# Side-chain replacements in a nanobody against a VapC toxin

The target, a type II toxin-antitoxin system VapC family toxin from Rhizobiaceae: MWSVPLFSREHTSMVVGYILDTCVLSETSRVRPHPDVIRFMETASNLFIPAAAIMEFQQGITQLCSRDPVKAVQLTRWYQNLMTLGMPILETGKEVAEAWGTLAADPKLRNLIVSHPGAKRLRHGQDLHVAAAALVHRTPIATFNTRDFLLIHSCYPLPGIYNPQTDTWHTTNPHEASLEKIGAN

The starting binder, a 122-residue nanobody: QVQLVESGGALVQPGGSLRLSCAASGFTVRDNTVRWYRQAPGKEREWVAGIVSGSGRTSYEDSVEGRFTISRDDARNTVYLQMNSLKPEDTAVYYCTKWGTDPETGWLALYWGQGTQVTVSS

Predicted starting complex, target first:
Amino acid sequence: MWSVPLFSREHTSMVVGYILDTCVLSETSRVRPHPDVIRFMETASNLFIPAAAIMEFQQGITQLCSRDPVKAVQLTRWYQNLMTLGMPILETGKEVAEAWGTLAADPKLRNLIVSHPGAKRLRHGQDLHVAAAALVHRTPIATFNTRDFLLIHSCYPLPGIYNPQTDTWHTTNPHEASLEKIGAN
Amino acid sequence: QVQLVESGGALVQPGGSLRLSCAASGFTVRDNTVRWYRQAPGKEREWVAGIVSGSGRTSYEDSVEGRFTISRDDARNTVYLQMNSLKPEDTAVYYCTKWGTDPETGWLALYWGQGTQVTVSS
């Protein structure tokens, strides 16, 4: 008995809110965060921390320990503060892990999982994990890294890709009600 | 300093109504966006409603829209959640929250109240 594909439609309703990519969360650690990102955090209906972002923070802190231990301590304290805020965390359960494995096996997405020694990017290798959470939870992604998520979206349609820094949807806005068809022909 | 105190939770029958209050101190509800969240036993916290600083524009989670109304009283520095047509699935601890900045670190902070229990049962 073969299972139905992981992304087949059992329920099509979108969850109200946004899954926060690591870059959006990291912006809140800056001395002067971008004001549009702060306003987004302040006014958005709901916000989720994906387990993928937690992995990226821990990876980045660990890598900094040998290179810049003072900065690593500062980032650790900021991370501990973030974890005590009480924001909902989207855990990586069985369904997300299965979706992640499916994305990671696709040859069209191979370049998103390849790590480079000495890479400075905090989010390398976790875009597929965030995308898997978005697919399973049917929740759009808030990110500055729209190019990589648009590549994923072209293979596996994501619920949405929103950049809070520019206030721009790079997909159809899933929170917008369908246009009224009154008088449309 | 910054405090949010929820009250008004009770046991009610399905179809009943309740009004929750969120009394704020250390900030003004006019100048700060306030949100209601709820957490049912064994479930994650979920957003319910919000009222935006200044304009007072409101927003609601789909399952409560049309039944719940968020409002604020600037003179009393209080945010309300009027809950009508209550259902058993509305049973939860209800929290009000606001974003802010920790004065010691300058980092983003999310302030929560202690919560108030709403139980909808026959």
């Amino acid at each position: 008995m073969w299972s139905v594909p992981l992304f087949s439609r059992e329920h099509t309703s979108m969850v109200v809110g946004y899954i926060l990519d690591t870059c959006v969360l990291s912006e809140t650690s800056r001395v002067r965060p971008h004001p549009d990102v702060i306003r987004f955090m302040e006014t958005a209906s709901n916000l989720f921390i994906p387990a993928a972002a937690i992995m990226e923070f821990q990876q980045g802190i660990t890598q900094l320990c040998s290179r810049d231990p003072v900065k690593a301590v500062q980032l650790t304290r900021w991370y501990q503060n973030l974890m005590t805020l009480g924001m909902p965390i989207l855990e990586t359960g069985k369904e997300v892990a299965e979706a992640w494995g499916t994305l990671a096996a696709d040859p069209k997405l191979r370049n998103l999982i390849v790590s480079h020694p000495g890479a400075k990017r905090l989010r390398h290798g976790q875009d597929l994990h965030v995308a898997a959470a978005a697919l399973v939870h049917r929740t759009p992604i808030a990110t500055f890294n729209t190019r990589d998520f648009l590549l994923i979206h072209s293979c596996y349609p994501l619920p949405g890709i929103y950049n809070p820094q520019t206030d721009t949807w790079h997909t159809t806005n899933p929170h917008e009600a369908s246009l009224e068809k009154i008088g449309a022909n | 300093q910054v405090q949010l105190v929820e009250s008004g939770g009770a046991l009610v029958q399905p179809g009943g109504s309740l009004r929750l209050s969120c009394a704020a101190s250390g900030f003004t509800v006019r100048d700060n966006t306030v949100r209601w969240y709820r957490q049912a036993p064994g479930k994650e916290r979920e957003w319910v409603a919000g009222i935006v600083s200044g304009s007072g524009r409101t927003s609601y989670e789909d399952s409560v829209e049309g039944r719940f109304t968020i409002s604020r009283d600037d003179a009393r520095n209080t945010v309300y959640l009027q809950m009508n047509s209550l259902k058993p699935e509305d049973t939860a601890v209800y929290y009000c929250t606001k974003w802010g900045t920790d004065p010691e670190t300058g980092w983003l902070a999310l302030y929560w109240g202690q919560g108030t229990q709403v139980t909808v049962s026959s």

The target site combines helical residues, including Met41, Glu42, Trp78, Asn81 and Leu85, with a loop and strand at Ala44 to Leu47. Numbering is sequential along each chain and follows no antibody scheme. Every structure and binding outcome here is computed, and none is measured.

## Thr33→Asn/Arg35→Leu

How does Thr33→Asn/Arg35→Leu affect recognition of the target? Predicted recognition suffers greatly, and no reliable pose emerges. In the starting CDR1, Arg35 hydrogen-bonds to the target backbone at Met41, Glu42 and Ala44, while Thr33 only grazes the surface. Leucine cannot make those bonds, a plausible cause, though Asn33 may contribute.

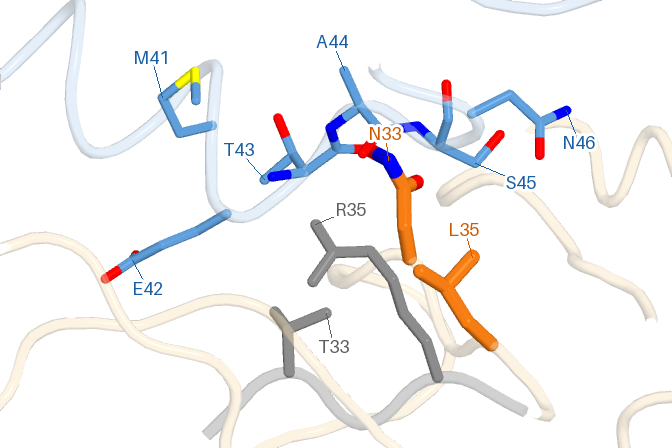
Arg35→Leu and Thr33→Asn beside target Met41 to Asn46, with old side chains gray, new ones orange and target residues blue. In every panel, a dashed line is a polar contact in that particular model; only those that persist from model to model count as bonds in the text.

## Arg35→Ser/Trp107→Asp

Is Arg35→Ser/Trp107→Asp likely to gain or lose affinity? It is likely to lose a great deal, and the binder cannot be placed with confidence. The design gives up both arginine's reach and the CDR3 ring that rests against target Arg77, Trp78 and Asn81. Either loss could be responsible.

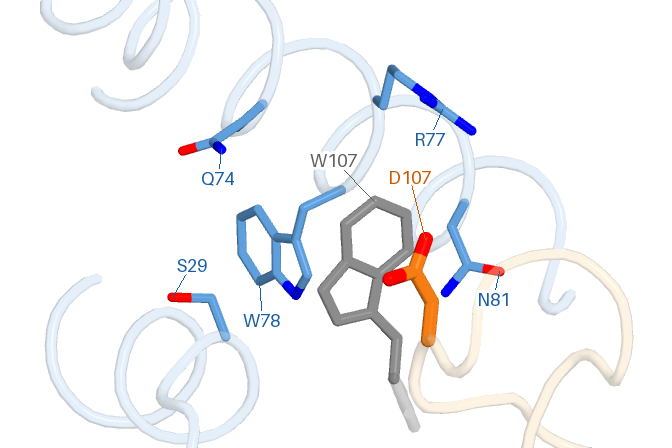
Trp107→Asp laid onto the earlier pose, near target Arg77, Trp78 and Asn81.

## Leu108→Thr/Ala109→Gly

Does Leu108→Thr/Ala109→Gly damage the interface? Yes, predicted binding suffers badly, with no dependable pose. In CDR3, Leu108 touches target Thr28 and bonds through its backbone to target Asn81, while Ala109 brushes target Leu85. Less hydrophobic surface or a floppier loop might explain the loss.

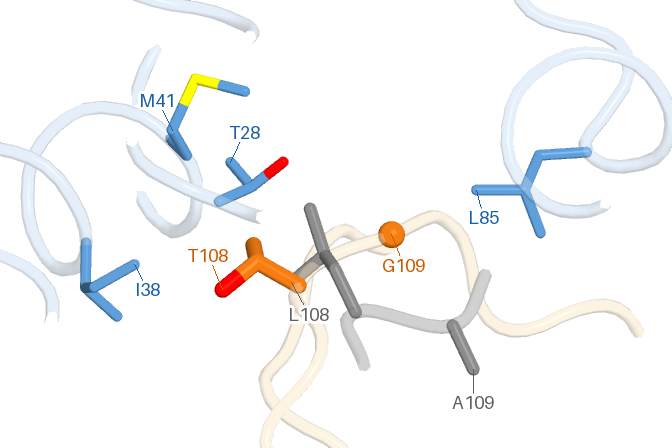
Leu108→Thr and Ala109→Gly near target Thr28, Ile38, Met41 and Leu85.

## Leu108→Lys

Which way does affinity move with Leu108→Lys? It is predicted to stay about level. Lysine keeps the backbone bond to target Asn81 and trades contact with target Thr28 for packing on target Ile38 and a salt bridge to target Glu42. The exchange appears even, and the starting design stays.

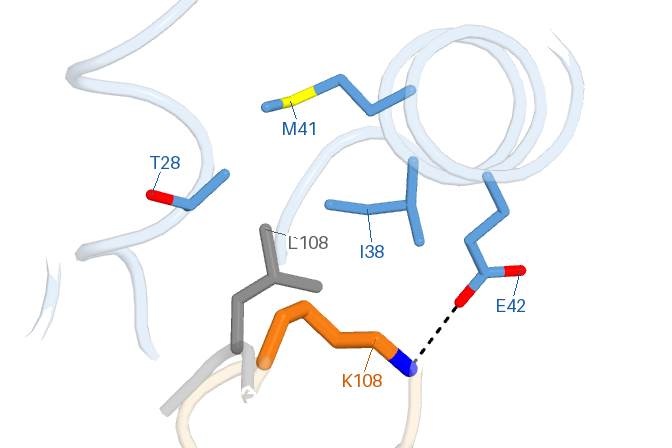
Leu108→Lys near target Thr28, Ile38 and Glu42.

## Trp99→Leu/Leu110→Ala

Does the nanobody bind better with Trp99→Leu/Leu110→Ala? Yes, far better in the prediction, making this the best design so far. In CDR3, Leu99 keeps tryptophan's contacts with target Glu42 and Leu85 but drops those with target Met41, Leu47 and Met87. Ala110 still meets target Leu85.

Binder Thr101 gains a hydrogen bond to target Glu42, and binder Leu108 now lies against target Glu42 and Leu85. Less bulk may let the loop settle, though neither replacement can be credited alone.

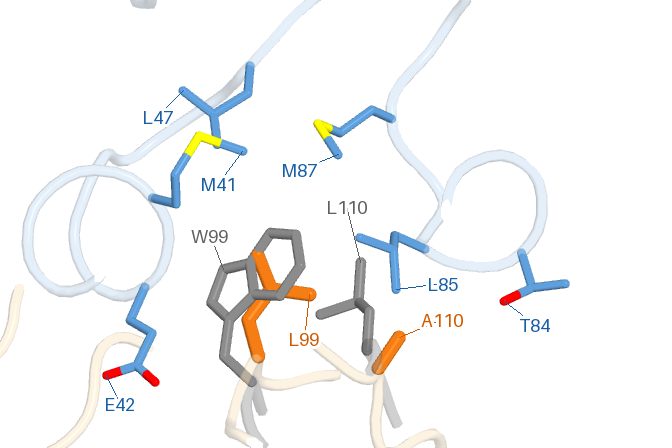
Trp99→Leu and Leu110→Ala near target Met41, Glu42 and Leu85.

## Thr33→Gln

What does Thr33→Gln do to recognition? Predicted recognition suffers. Glutamine still touches target Thr43, but its hydrogen bond goes to the backbone of target Ala44 instead of Thr43. Binder Arg35 loses its bonds to target Met41 and Ser45, and framework Trp47 loses its bond to Ser45, suggesting that the longer side chain unsettles its neighbours.

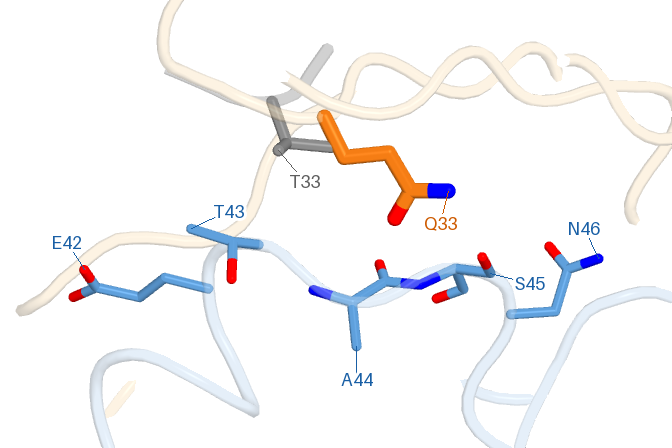
Thr33→Gln beside target Thr43, Ala44 and Ser45.

## Trp107→Asn/Leu108→Glu

Should Trp107→Asn/Leu108→Glu gain or lose affinity? A large loss is expected. Asn107 only skims target Asn81, leaving tryptophan's patch mostly uncovered. Glu108 keeps the backbone bond to that residue but brings a negative charge close to target Glu42. Lost packing and repulsion probably both count.

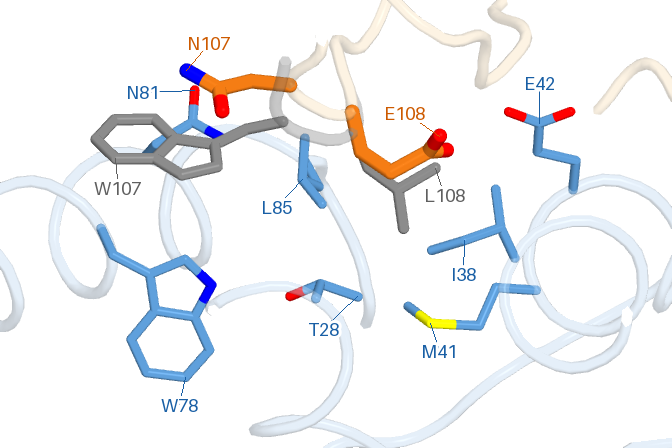
Leu108→Glu and Trp107→Asn near target Glu42, Trp78 and Asn81.

## Arg57→Lys/Thr101→Met

Does Arg57→Lys/Thr101→Met harm the interface? No, predicted binding holds, though the pair is not carried forward. Position 57 in CDR2 hardly engages the target with either side chain. Met101 swaps a hydrogen bond to target Glu42 for hydrophobic contact with target Ile38, and packing gains and losses elsewhere seem to cancel.

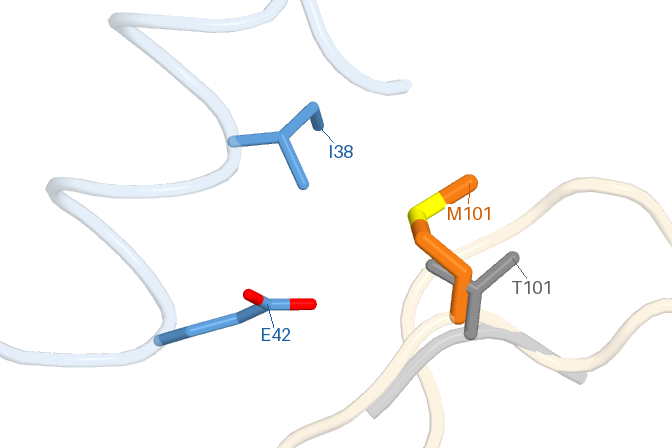
Thr101→Met beside target Ile38 and Glu42.

## Leu99→Ile/Ala110→Asp

In which direction does Leu99→Ile/Ala110→Asp move affinity? Upward in the prediction, so this becomes the best design so far. Ile99 rests on target Met41 instead of Glu42 and Leu85. Asp110 keeps contact with target Leu85 and adds a hydrogen bond to the backbone of target Gly86.

The pose shifts, giving binder Asp31 a bond to target Arg39 and binder Thr33 bonds to target Glu42 and Ala44, while binder Arg35 and Trp47 lose some contacts. The benefit may lie in this overall rearrangement.

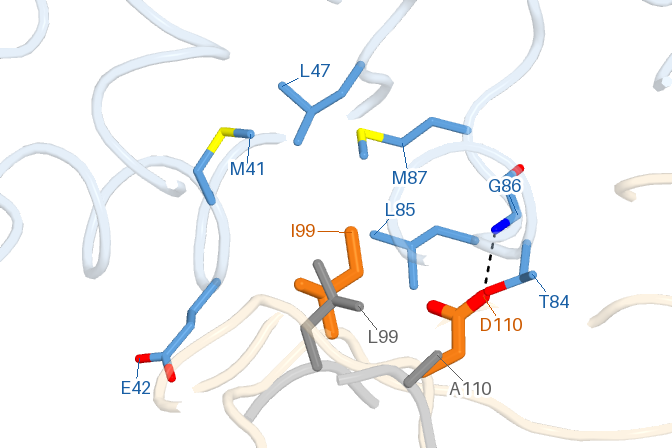
Leu99→Ile and Ala110→Asp near target Met41, Leu85 and Gly86.

## Arg35→Asn/Asp110→Leu

Is binding better with Arg35→Asn/Asp110→Leu? No, it is predicted to be far worse. Asn35 seems too short to keep arginine's bonds to the backbone of target Ala44 and Ser45. Leu110 touches target Leu85 but cannot bond to target Gly86. The bonds just gained by binder Asp31 and Thr33 also disappear.

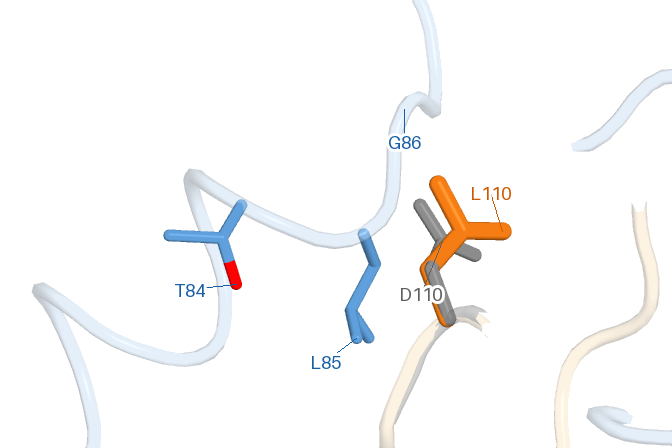
Asp110→Leu beside target Thr84, Leu85 and Gly86.

## Trp107→Phe

How does recognition respond to Trp107→Phe? Predicted recognition falls sharply. Phenylalanine still meets target Trp78 and Asn81 but no longer Arg77, and binder Thr33 and Ser53 lose bonds to the target backbone. An aromatic ring alone is apparently not enough for this patch, which seems to need tryptophan's breadth.

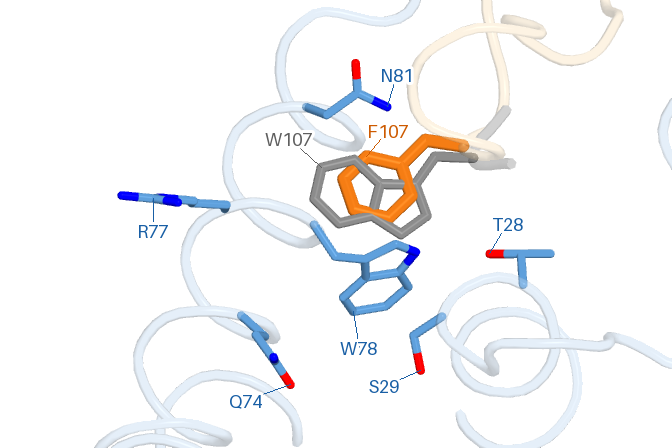
Trp107→Phe near target Arg77, Trp78 and Asn81.

## Arg35→Ser/Thr101→Ser

Is affinity likely to rise or fall with Arg35→Ser/Thr101→Ser? It is likely to fall steeply, and no trustworthy pose results. Binder Thr101 only brushes target Ile38 and Glu42 beforehand, so suspicion falls on losing the Arg35 bonds to target Ala44 and Ser45, although the pair does not isolate that.

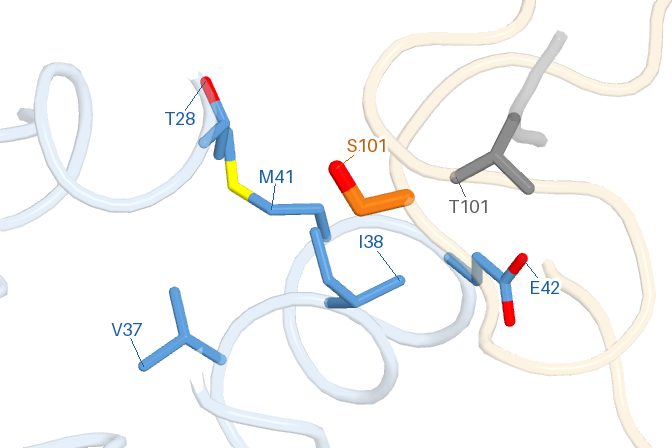
Thr101→Ser laid onto the earlier pose, near target Ile38 and Glu42.

## Gly100→Ser

Does Gly100→Ser weaken the interface? Yes, predicted binding suffers. Either residue at this CDR3 position scarcely reaches target Glu42, so direct contact does not explain it. The pose shifts, with binder Thr101 gaining bonds to that glutamate while binder Asp31 and Thr33 lose backbone bonds. Glycine may permit a better loop shape.

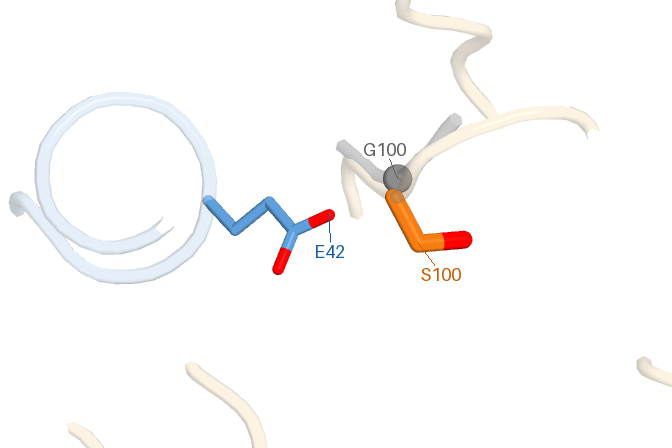
Gly100→Ser beside target Glu42.

## Thr33→Val/Ser55→Arg

Where does affinity go with Thr33→Val/Ser55→Arg? Far downward in the prediction, with no convincing pose. Valine matches threonine's shape but lacks the hydroxyl that bonds to the backbone of target Thr43 and Ala44. Ser55 in CDR2 has no steady contact, yet arginine's bulk and charge there could also interfere.

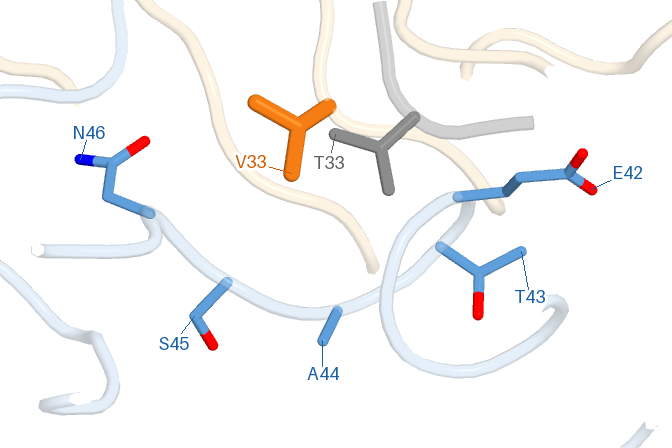
Thr33→Val beside target Glu42, Thr43 and Ala44.

## Trp107→Met

Does Trp107→Met improve binding? No, modelled binding is far worse. Methionine keeps contact with target Asn81 but leaves target Arg77 and Trp78. A flexible chain seems a poor substitute for a broad, flat ring, even though binder Thr101 gains bonds to target Glu42.

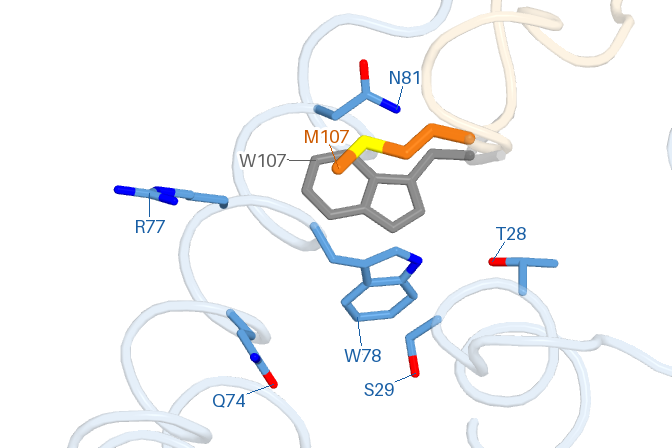
Trp107→Met near target Arg77, Trp78 and Asn81.

## Asp110→Gly

What effect does Asp110→Gly have on recognition? Predicted recognition improves, giving the best design so far. Glycine forfeits the bond to target Gly86 and only grazes target Thr84 and Leu85. The pose shifts, however: binder Arg35 regains bonds to the backbone of target Met41 and Glu42, and framework Tyr37 bonds to target Asn46, while binder Asp31 and Thr33 lose bonds. Removing the side chain may let the nanobody seat better.

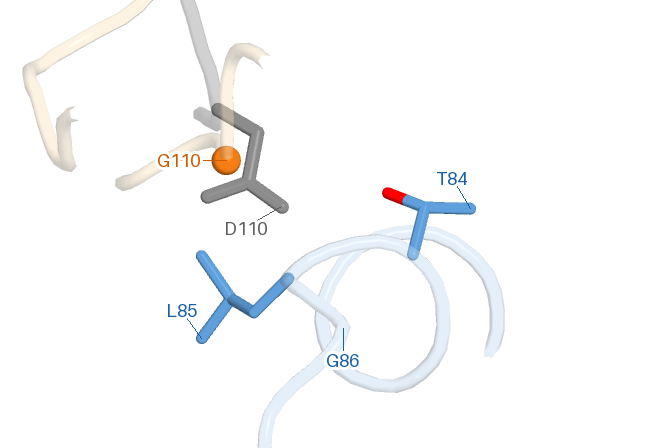
Asp110→Gly beside target Thr84, Leu85 and Gly86.

## Ile99→Phe/Trp107→Asn

Would Ile99→Phe/Trp107→Asn gain or lose affinity? It is expected to lose heavily. Phe99 keeps target Met41 but trades target Glu42 and Leu85 for Leu47 and Met87. Asn107 makes only glancing contact with target Thr28 and Asn81. The single replacements at 107 suggest that losing tryptophan is enough to explain the drop.

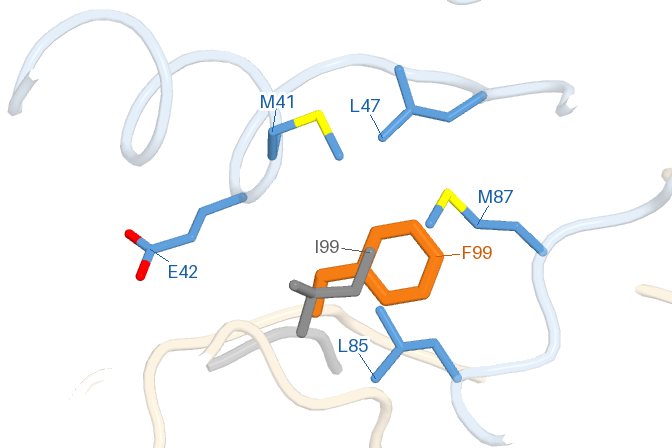
Ile99→Phe near target Met41, Leu47 and Met87.

## Gly100→Tyr/Ala109→Trp

Does Gly100→Tyr/Ala109→Trp damage the interface? Yes, predicted binding suffers greatly. Trp109 gains packing against target Asn81, while Tyr100 hardly touches target Glu42. Binder Ile99 comes away from target Met41 and Glu42, and binder Arg35 loses its bond to that methionine. The added bulk may push CDR3 out of place.

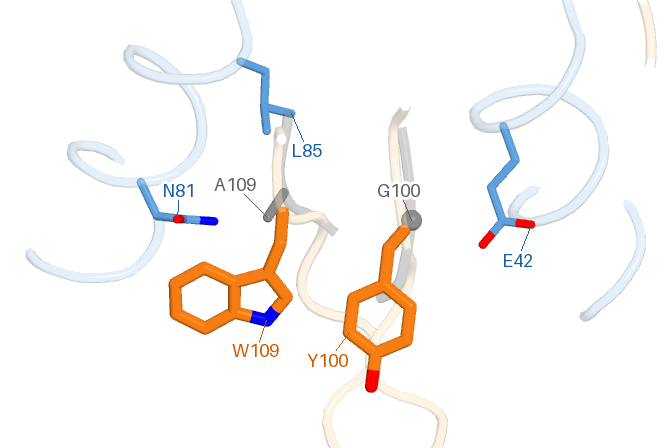
Ala109→Trp and Gly100→Tyr near target Glu42, Asn81 and Leu85.

## What this target wants from a binder

The best design overall carries Trp99→Ile/Leu110→Gly relative to the start: QVQLVESGGALVQPGGSLRLSCAASGFTVRDNTVRWYRQAPGKEREWVAGIVSGSGRTSYEDSVEGRFTISRDDARNTVYLQMNSLKPEDTAVYYCTKIGTDPETGWLAGYWGQGTQVTVSS

It is predicted to bind far better than the starting design, with a confidently modelled interface.

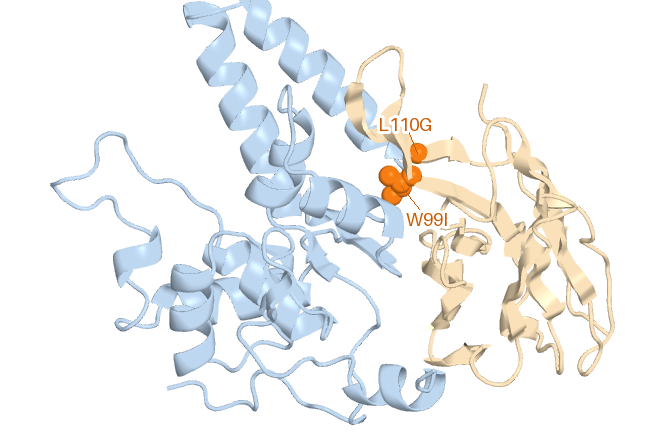
The whole final complex, with the target pale blue, the binder pale orange and side chains that differ from the start as orange spheres.

The predictions favor tryptophan at binder position 107, spread across target Arg77, Trp78 and Asn81, where even phenylalanine or methionine costs a great deal. They also favor arginine at 35, bonding to the target backbone at Met41, Glu42, Ala44 and Ser45. Every design lacking it fares far worse, although each carries a second replacement. Binder Tyr37, Trp47, Ser59, Asp62 and Trp112 add hydrogen bonds around these anchors, but no replacement tests them.

Nearby, the predictions favor modest side chains on the binder: threonine at 33, glycine at 100 and 110, and an aliphatic residue at 99, though 99 never changes alone. Position 108 accepts leucine or lysine, with its backbone bonded to target Asn81. They argue against shrinking either anchor, adding bulk at 100 and 109 together, and probably placing an acid beside target Glu42.